Swapping side chains on a minibinder against an archaeal metal-dependent regulator

The binder covered a mostly helical surface of a metal-dependent transcriptional regulator from a Thermoplasmatota archaeon, where aromatic and aliphatic side chains lie among charged ones. All structures and outcomes here were computed, and none was tested experimentally.

Target sequence: MNKETREEYLETLYKLSLKADGKKIKTGEIAEELGVKPPTVTEVLPRLEEEGCLEYRPYQGVKLTGKGLTEGKRIVRTHRVIEVFLDEYFSISGQTLHEKACEMEHIFDLEMINEMCERLGAPEECPHGNEIPPCDIEICPVEGDRD

Starting binder, 73 residues: VAEFVEWLLRQRREIRRRLRAEGRGGEESVRAARAVLELILMLRSLVPDDPALQRRIEREAEEARRDVERFAQ

Computed backbone of the complex, before any changes:
């Protein structure tokens, strides 16, 4: 499974999981959010389950594991850091801001995003007012031991 | 601003390395290469009065265009 598809699914699942408040996410919700047909979603979910990112039960839905939540949070953080960058340096706003951030979020790795965030002054919110999730310490590339 | 532009241009080597290591021509690689090209071209607006940095940006943009072409074929 290519990196872009994997990350788009995990980002979407993370955001839906916050709305679901611990309940399972239905495959129809995933398909609608991604703008794809339901069979496409049901082909991808088993691959993400095989990676340990989610538990998928046909007809009951999807629940992210701790690994899936952590990875989805990281991708959302990447998106929102890029939005701050584009807004601050290029005065890009509105739907164009979101679209450009979506295009760029897959080209940066975690280390690059963390350094970008620091150079931007460690903002806590994106230009839309949404929280920028903190970097998970266990995966953060800061030198030295992490919890 | 110029230091941020320089930092971004330095990241391009690692981004390019990662795209090549993923080993696939195709739509994902083309989209990533186009996103990199767009980013580099956008940097020109940040340093309008710095001819040396403008020339560096143009060299990096030329290389990024070649990457787009390579992955598109």
């Amino acid at each position: 499974m290519n990196k872009e598809t994997r990350e788009e699914y995990l980002e979407t699942l993370y955001k839906l999981s916050l709305k679901a408040d611990g309940k399972k996410i239905k495959t129809g919700e995933i398909a609608e959010e991604l703008g794809v047909k339901p069979p496409t979603v049901t082909e991808v979910l088993p691959r993400l389950e095989e990676e340990g990112c989610l538990e998928y039960r046909p007809y009951q839905g999807v629940k992210l594991t701790g690994k899936g939540l952590t990875e989805g949070k990281r991708i959302v953080r990447t998106h929102r850091v890029i939005e701050v960058f584009l807004d601050e340096y290029f005065s890009i706003s509105g739907q164009t801001l979101h679209e450009k951030a979506c295009e760029m979020e897959h080209i940066f790795d975690l280390e690059m995003i963390n350094e970008m965030c620091e150079r931007l002054g460690a903002p806590e919110e994106c230009p839309h007012g949404n929280e920028i999730p903190p970097c998970d310490i266990e995966i953060c590339p800061v030198e030295g031991d992490r919890d | 601003v110029a230091e941020f532009v320089e930092w971004l241009l330095r990241q391009r080597r690692e981004i390019r390395r990662r795209l090549r290591a993923e080993g696939r021509g195709g739509e994902e690689s083309v989209r990533a290469a186009r996103a990199v090209l767009e980013l580099i071209l956008m940097l020109r607006s940040l340093v309008p009065d710095d001819p040396a940095l403008q020339r560096r940006i143009e060299r990096e943009a030329e290389e990024a265009r070649r990457d787009v072409e390579r992955f598109a074929q």

The binder met the target with its first two helices. Every swap below was made in the binder, on the best design so far.

The first variant was W7→Q/R18→V/L39→F/L43→I. In helix 1, W7 had rested on target M112, E115, M116 and R119, and R18 had hydrogen-bonded to the target's I107 backbone. In helix 2, L39 had touched target F85 and M104, while L43 grazed F90. Predicted affinity stood far below that of the starting design. No reliable complex emerged. Losing the broad tryptophan ring was a plausible cause, though any of the swaps could have contributed.

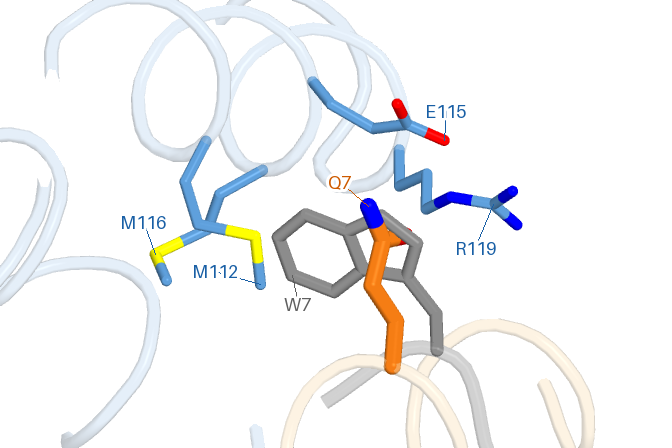
W7→Q beside target M112, E115, M116 and R119, with the old side chain gray, the new one orange and target residues blue. The close-ups each come from a single predicted structure, whose polar contacts are dashed; the discussion ignores those that don't recur across predictions.

F4→M replaced a helix 1 ring that lay against target F85, Y89 and L120. All told, this variant was predicted to bind much more weakly. It had no dependable placement, suggesting that a flexible chain could not stand in for the ring in this background.

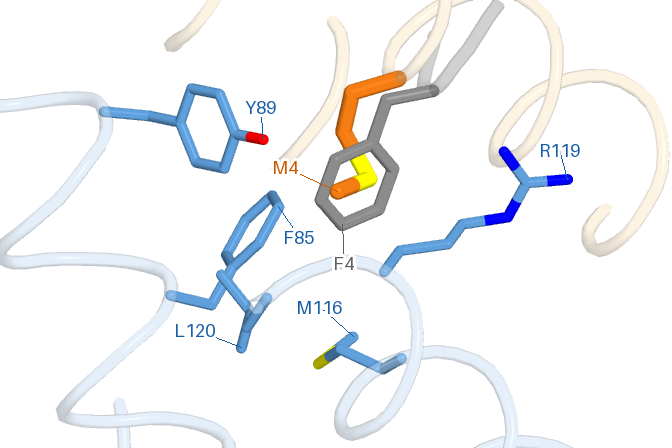
F4→M with target F85, Y89, M116, R119 and L120.

E14→D/E38→R altered two acids. E14 had touched target M112 near the like-charged D109, and E38 had formed a salt bridge with target K100, close to E103. With both applied, binding was expected to be greatly reduced. The docking became uncertain. Arginine facing K100 may have turned attraction into repulsion, but it was not tried alone.

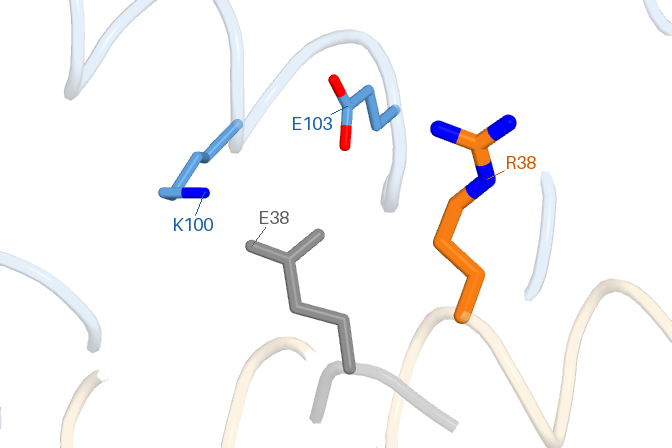
E38→R with target K100 and E103.

F4→L/W7→F/E28→M/M42→E changed both helix 1 aromatics and two helix 2 residues: E28, which hydrogen-bonded to the backbone of target K3 and E4, and M42, which lay on target F90 and M104. The model estimated that binding was diminished. The binder shifted, with L4 reaching target F90, F7 adding F85, and M28 moving to H106 and I107. E42 lost target M104 and put a charge against F90, a likely cost that new salt bridges elsewhere did not offset.

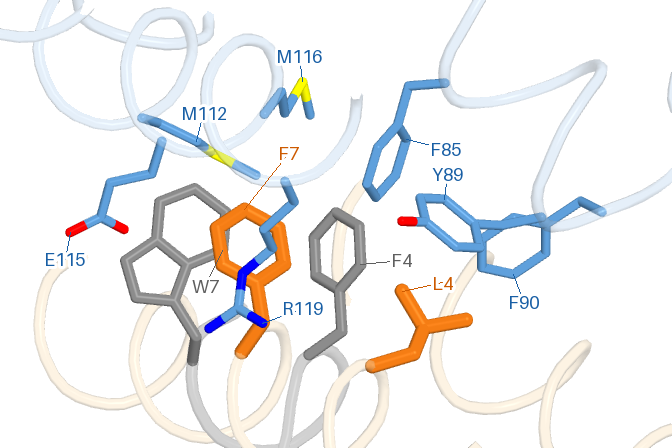
W7→F and F4→L with target F85, Y89, F90, M112, E115, M116 and R119.

F4→I put a branched side chain where the ring met target F85 and Y89. In the prediction, it seemed to hurt binding badly. No convincing arrangement was found, perhaps because isoleucine has less reach and suits a helix less well.

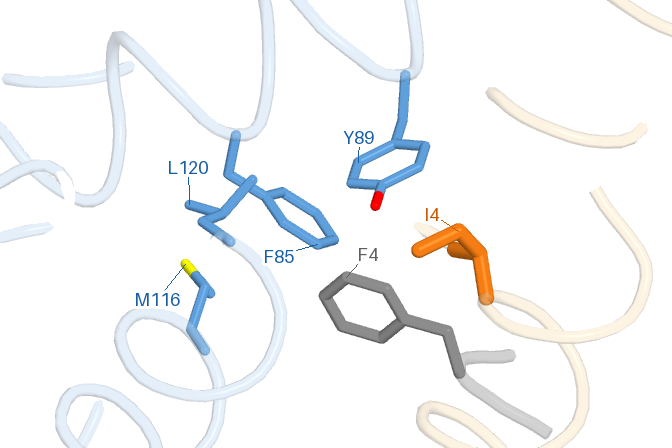
F4→I with target F85, Y89, M116 and L120.

E3→D/F4→Y/L8→H/I15→Q fell entirely in helix 1. Besides F4, it changed E3, which brushed target R119, L8, which sat on target F85, and I15, which covered target F108 and M112. The variant was predicted to perform far worse than the starting design. The complex was unresolved, and adding several polar groups to a greasy face was the likely trouble.

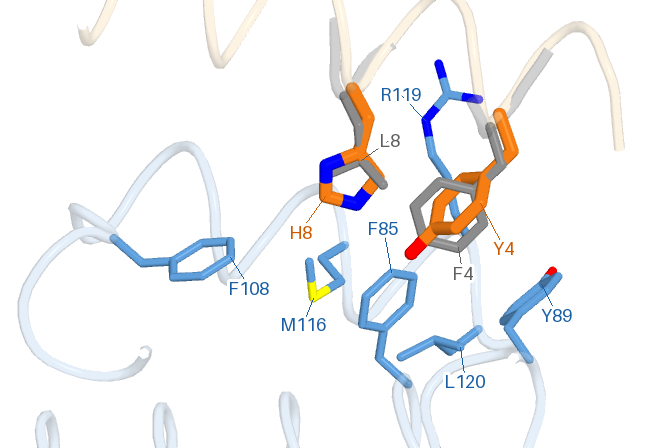
F4→Y and L8→H with target F85, Y89, F108, M116, R119 and L120.

L46→F enlarged a helix 2 residue that nestled against target Y89 and F90. Computed affinity fell far below that of the starting design. The binder found no trustworthy position, possibly because those target rings left too little room for another.

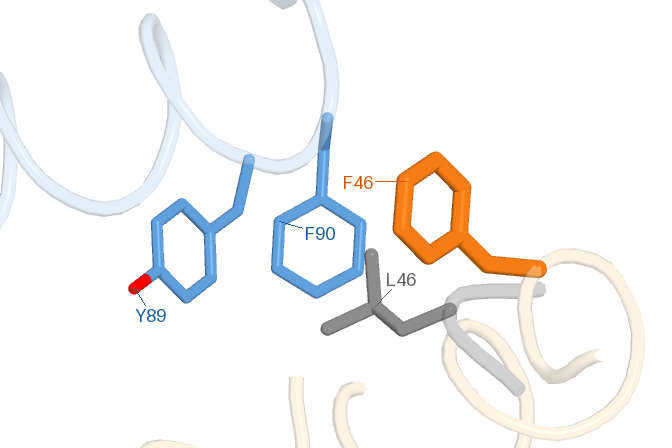
L46→F, overlaid on the earlier design's pose, with target Y89 and F90.

F4→L was then tried alone, at the contact with target F85, Y89 and L120. Overall, it was predicted to bind much more weakly. No clear binding mode appeared, although leucine had docked when accompanied by other swaps. The starting design apparently depended on the phenylalanine.

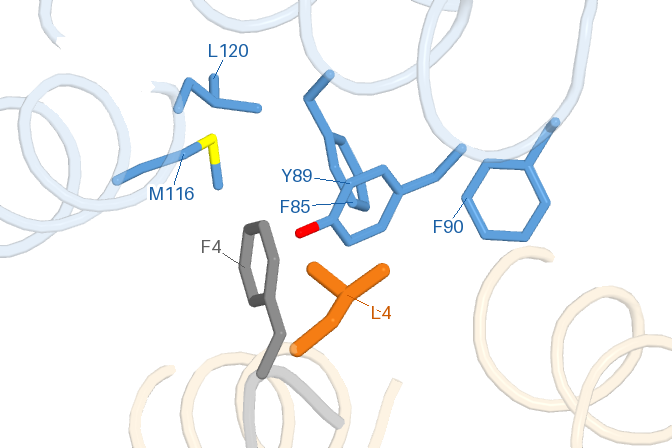
F4→L, overlaid on the earlier design's pose, with target F85, Y89, F90, M116 and L120.

L8→M lengthened a side chain whose partner had been target F85. With it in place, modelled binding was enhanced. M8 kept F85 and also reached target F108, so the longer, flexible chain probably filled space between the two rings. This became the best design so far.

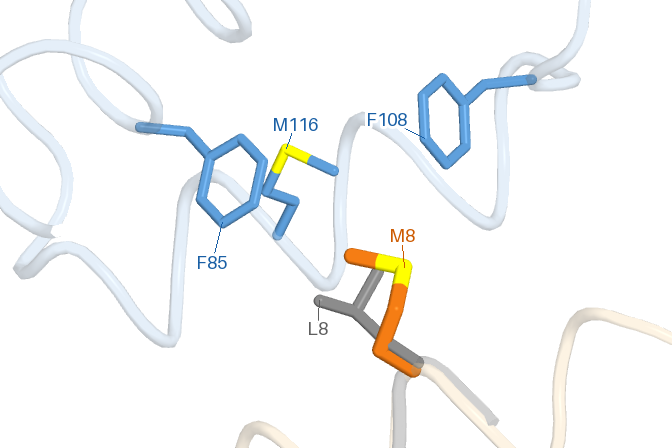
L8→M with target F85, F108 and M116.

M42→A trimmed the residue spanning target F90 and M104. The model estimated that this weakened binding. Alanine still touched F90 but not M104, and although binder W7 gained a hydrogen bond to target E115, the lost nonpolar packing probably mattered more.

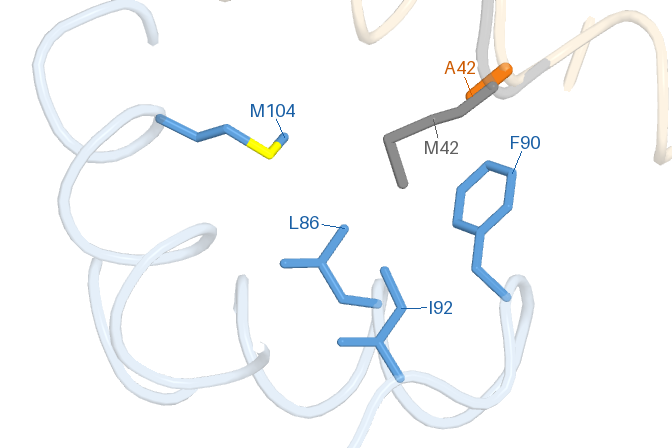
M42→A with target L86, F90, I92 and M104.

F4→A/E38→M replaced the ring, now lying on target F85, Y89, M116 and R119, and the acid paired with target K100. The pair seemed to hurt predicted binding severely. No credible complex formed, and the missing bulk, the missing salt bridge or both could have been responsible.

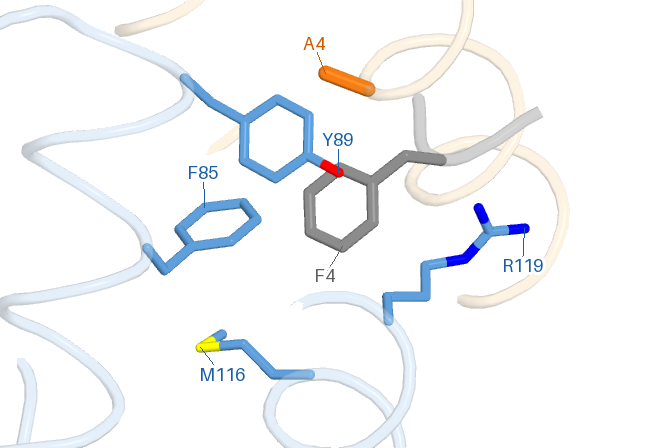
F4→A with target F85, Y89, M116 and R119.

F4→M/E14→R changed the same ring along with the acid near target D109 and M112. Against the target, this variant was predicted to outperform the best design so far. M4 touched target F85, Y89, R119 and L120, R14 formed salt bridges with target E111 and E115, and W7 hydrogen-bonded to E115. Since F4→M had fared badly alone, the better charge match, or support from M8, probably made it tolerable. Both swaps were carried forward.

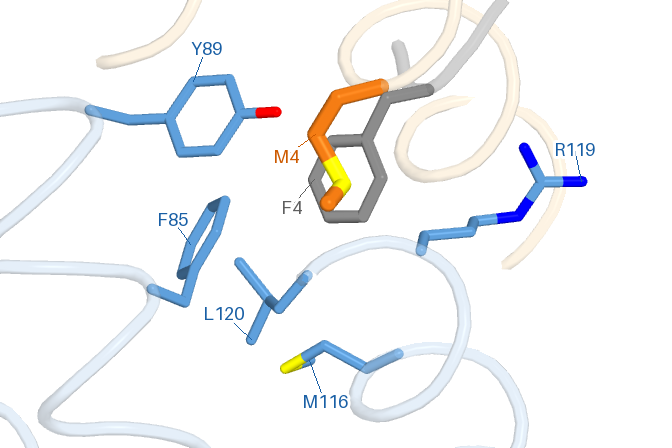
F4→M with target F85, Y89, M116, R119 and L120.

M4→L/Q11→K/R24→H/S45→G changed that new methionine, plus Q11, which skimmed target M112 and E115, the loop residue R24, which leaned on target K3, and S45, which grazed target F90. Predicted affinity stood below that of the best design so far. L4 lost target R119 and L120, while H24 and G45 made no lasting contact. K11 paired with target E115, but R14 switched from E115 to D109, so the lysine may only have displaced an existing partner.

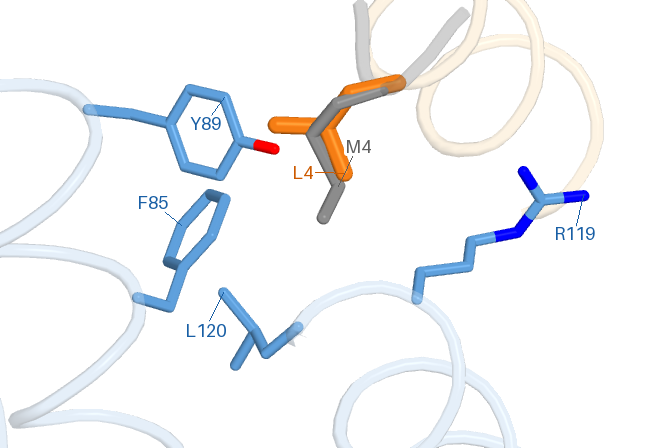
M4→L with target F85, Y89, R119 and L120.

M4→F/M8→L/R14→E/A35→V undid the three retained swaps and enlarged A35, a helix 2 residue touching target I107. All told, the variant was predicted to bind about as well as the best design so far. The contact with target F108 from position 8 and the salt bridges from position 14 disappeared, but V35 spread across target E103, M104 and I107. As this was simply the starting design plus A35→V, valine appeared to make up for the reversions. The variant was not kept.

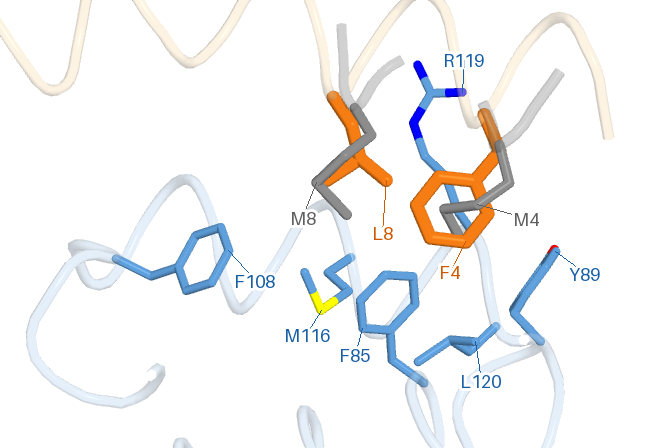
M4→F and M8→L with target F85, Y89, F108, M116, R119 and L120.

E58→D shortened a helix 3 acid that had no regular contact with the target. With it applied, binding was expected to be roughly maintained. Aspartate made no contact either, consistent with a position outside the interface, and the swap was set aside.

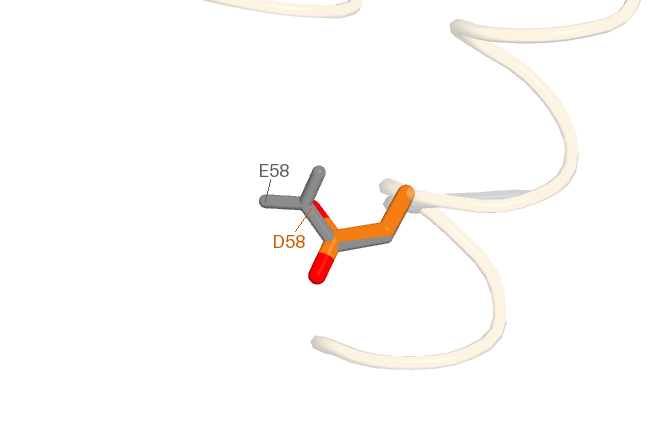
E58→D, with no target residue near enough to be drawn.

R12→M/E28→H/L37→R/E58→D involved only one residue steadily engaged with the target: E28, which touched target N2 and hydrogen-bonded to the K3 backbone. The model estimated that the combination boosted binding. M12 settled onto target I107 and F108, and H28 hydrogen-bonded to target N2 and E4, although R14 lost its bridge to E115. R37 and D58 stayed clear of the target. Extra nonpolar coverage and the removal of an acid near target E4 were plausible reasons, neither tested separately. All four swaps were kept.

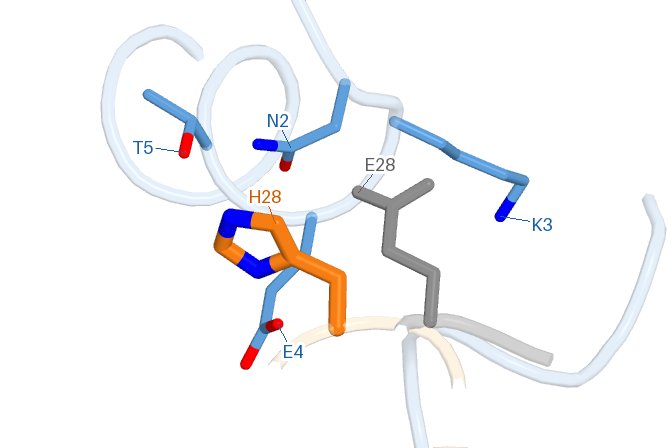
E28→H with target N2, K3, E4 and T5.

W7→D/M8→I/A32→V/M42→I changed the tryptophan lying across target M112, E115, M116 and R119, the methionines on target F85/F108 and F90/M104, and an alanine just reaching target I107. Together they seemed to hurt predicted binding greatly. The binder could not be placed with confidence. A small acid beside target E115 was an obvious suspect, though the branched replacements may also have fitted poorly.

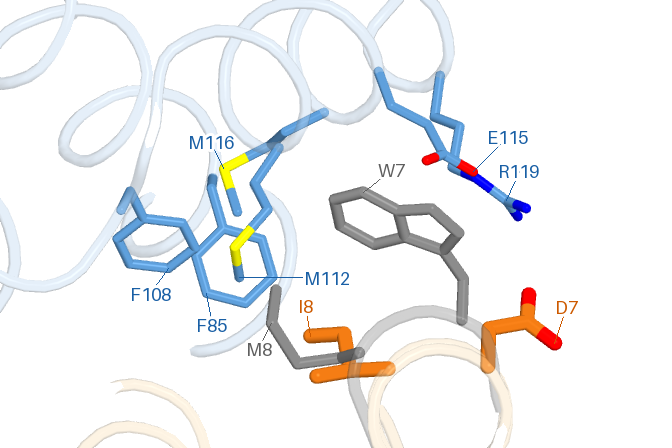
W7→D and M8→I with target F85, F108, M112, E115, M116 and R119.

H28→A/A35→K/L43→F/S45→D ran along helix 2. H28 had bonded to target N2 and E4, A35 had touched I107, L43 had brushed F85 and F90, and S45 had brushed F90. The variant was predicted to perform worse than the best design so far. K35 hydrogen-bonded to the target's E103 backbone and F43 pressed against F85 and F90, but A28 and D45 held no contacts. Binder M12, I15 and L39 also lost target I107, F108 and F85 respectively, hinting that the added bulk disturbed neighboring packing.

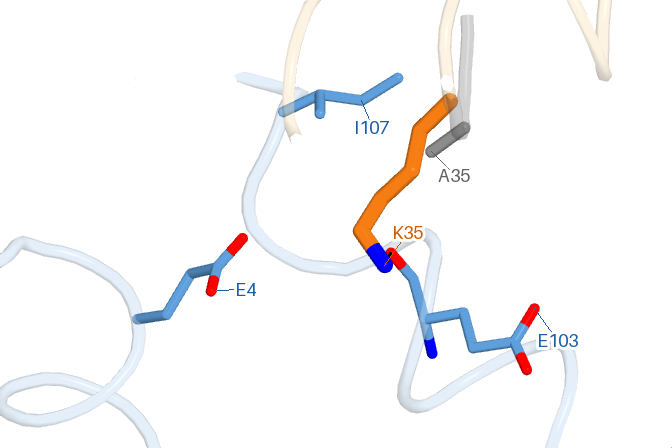
A35→K with target E4, E103 and I107.

The best design overall carried F4→M/L8→M/R12→M/E14→R/E28→H/L37→R/E58→D. It had a confidently modelled interface and was predicted to bind far better than the start.

Final binder: VAEMVEWMLRQMRRIRRRLRAEGRGGEHSVRAARAVRELILMLRSLVPDDPALQRRIDREAEEARRDVERFAQ

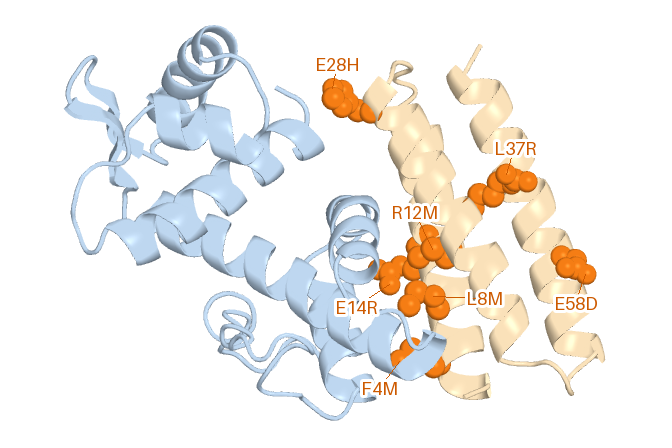
The whole final complex, with the target pale blue, the binder pale orange and side chains that differ from the start as orange spheres.

For this target, the predictions favored broad nonpolar coverage. On binder helix 1, that meant tryptophan at 7 over target M112 and M116, methionine at 8 between target F85 and F108, and methionine at 12 and isoleucine at 15 on target I107 and F108. Position 4, facing target F85 and Y89, suited phenylalanine, or methionine once M8 and R14 were present. On helix 2, they favored L39 and M42 over target M104 and the neighboring rings, L46 against target Y89 and F90, and alanine or valine at 35.

Around the rim, the predictions leaned toward binder E38 opposite target K100, histidine at 28 near target N2 and E4, and arginine at 14 near the target's acids, though none was isolated and R14's salt bridges did not persist in the final model. They argued against shortening M42, enlarging L46 to phenylalanine and putting leucine, isoleucine or alanine at 4. Less certainly, since those swaps came in groups, they disfavored polar replacements for the nonpolar residues at 7, 8, 15 and 42.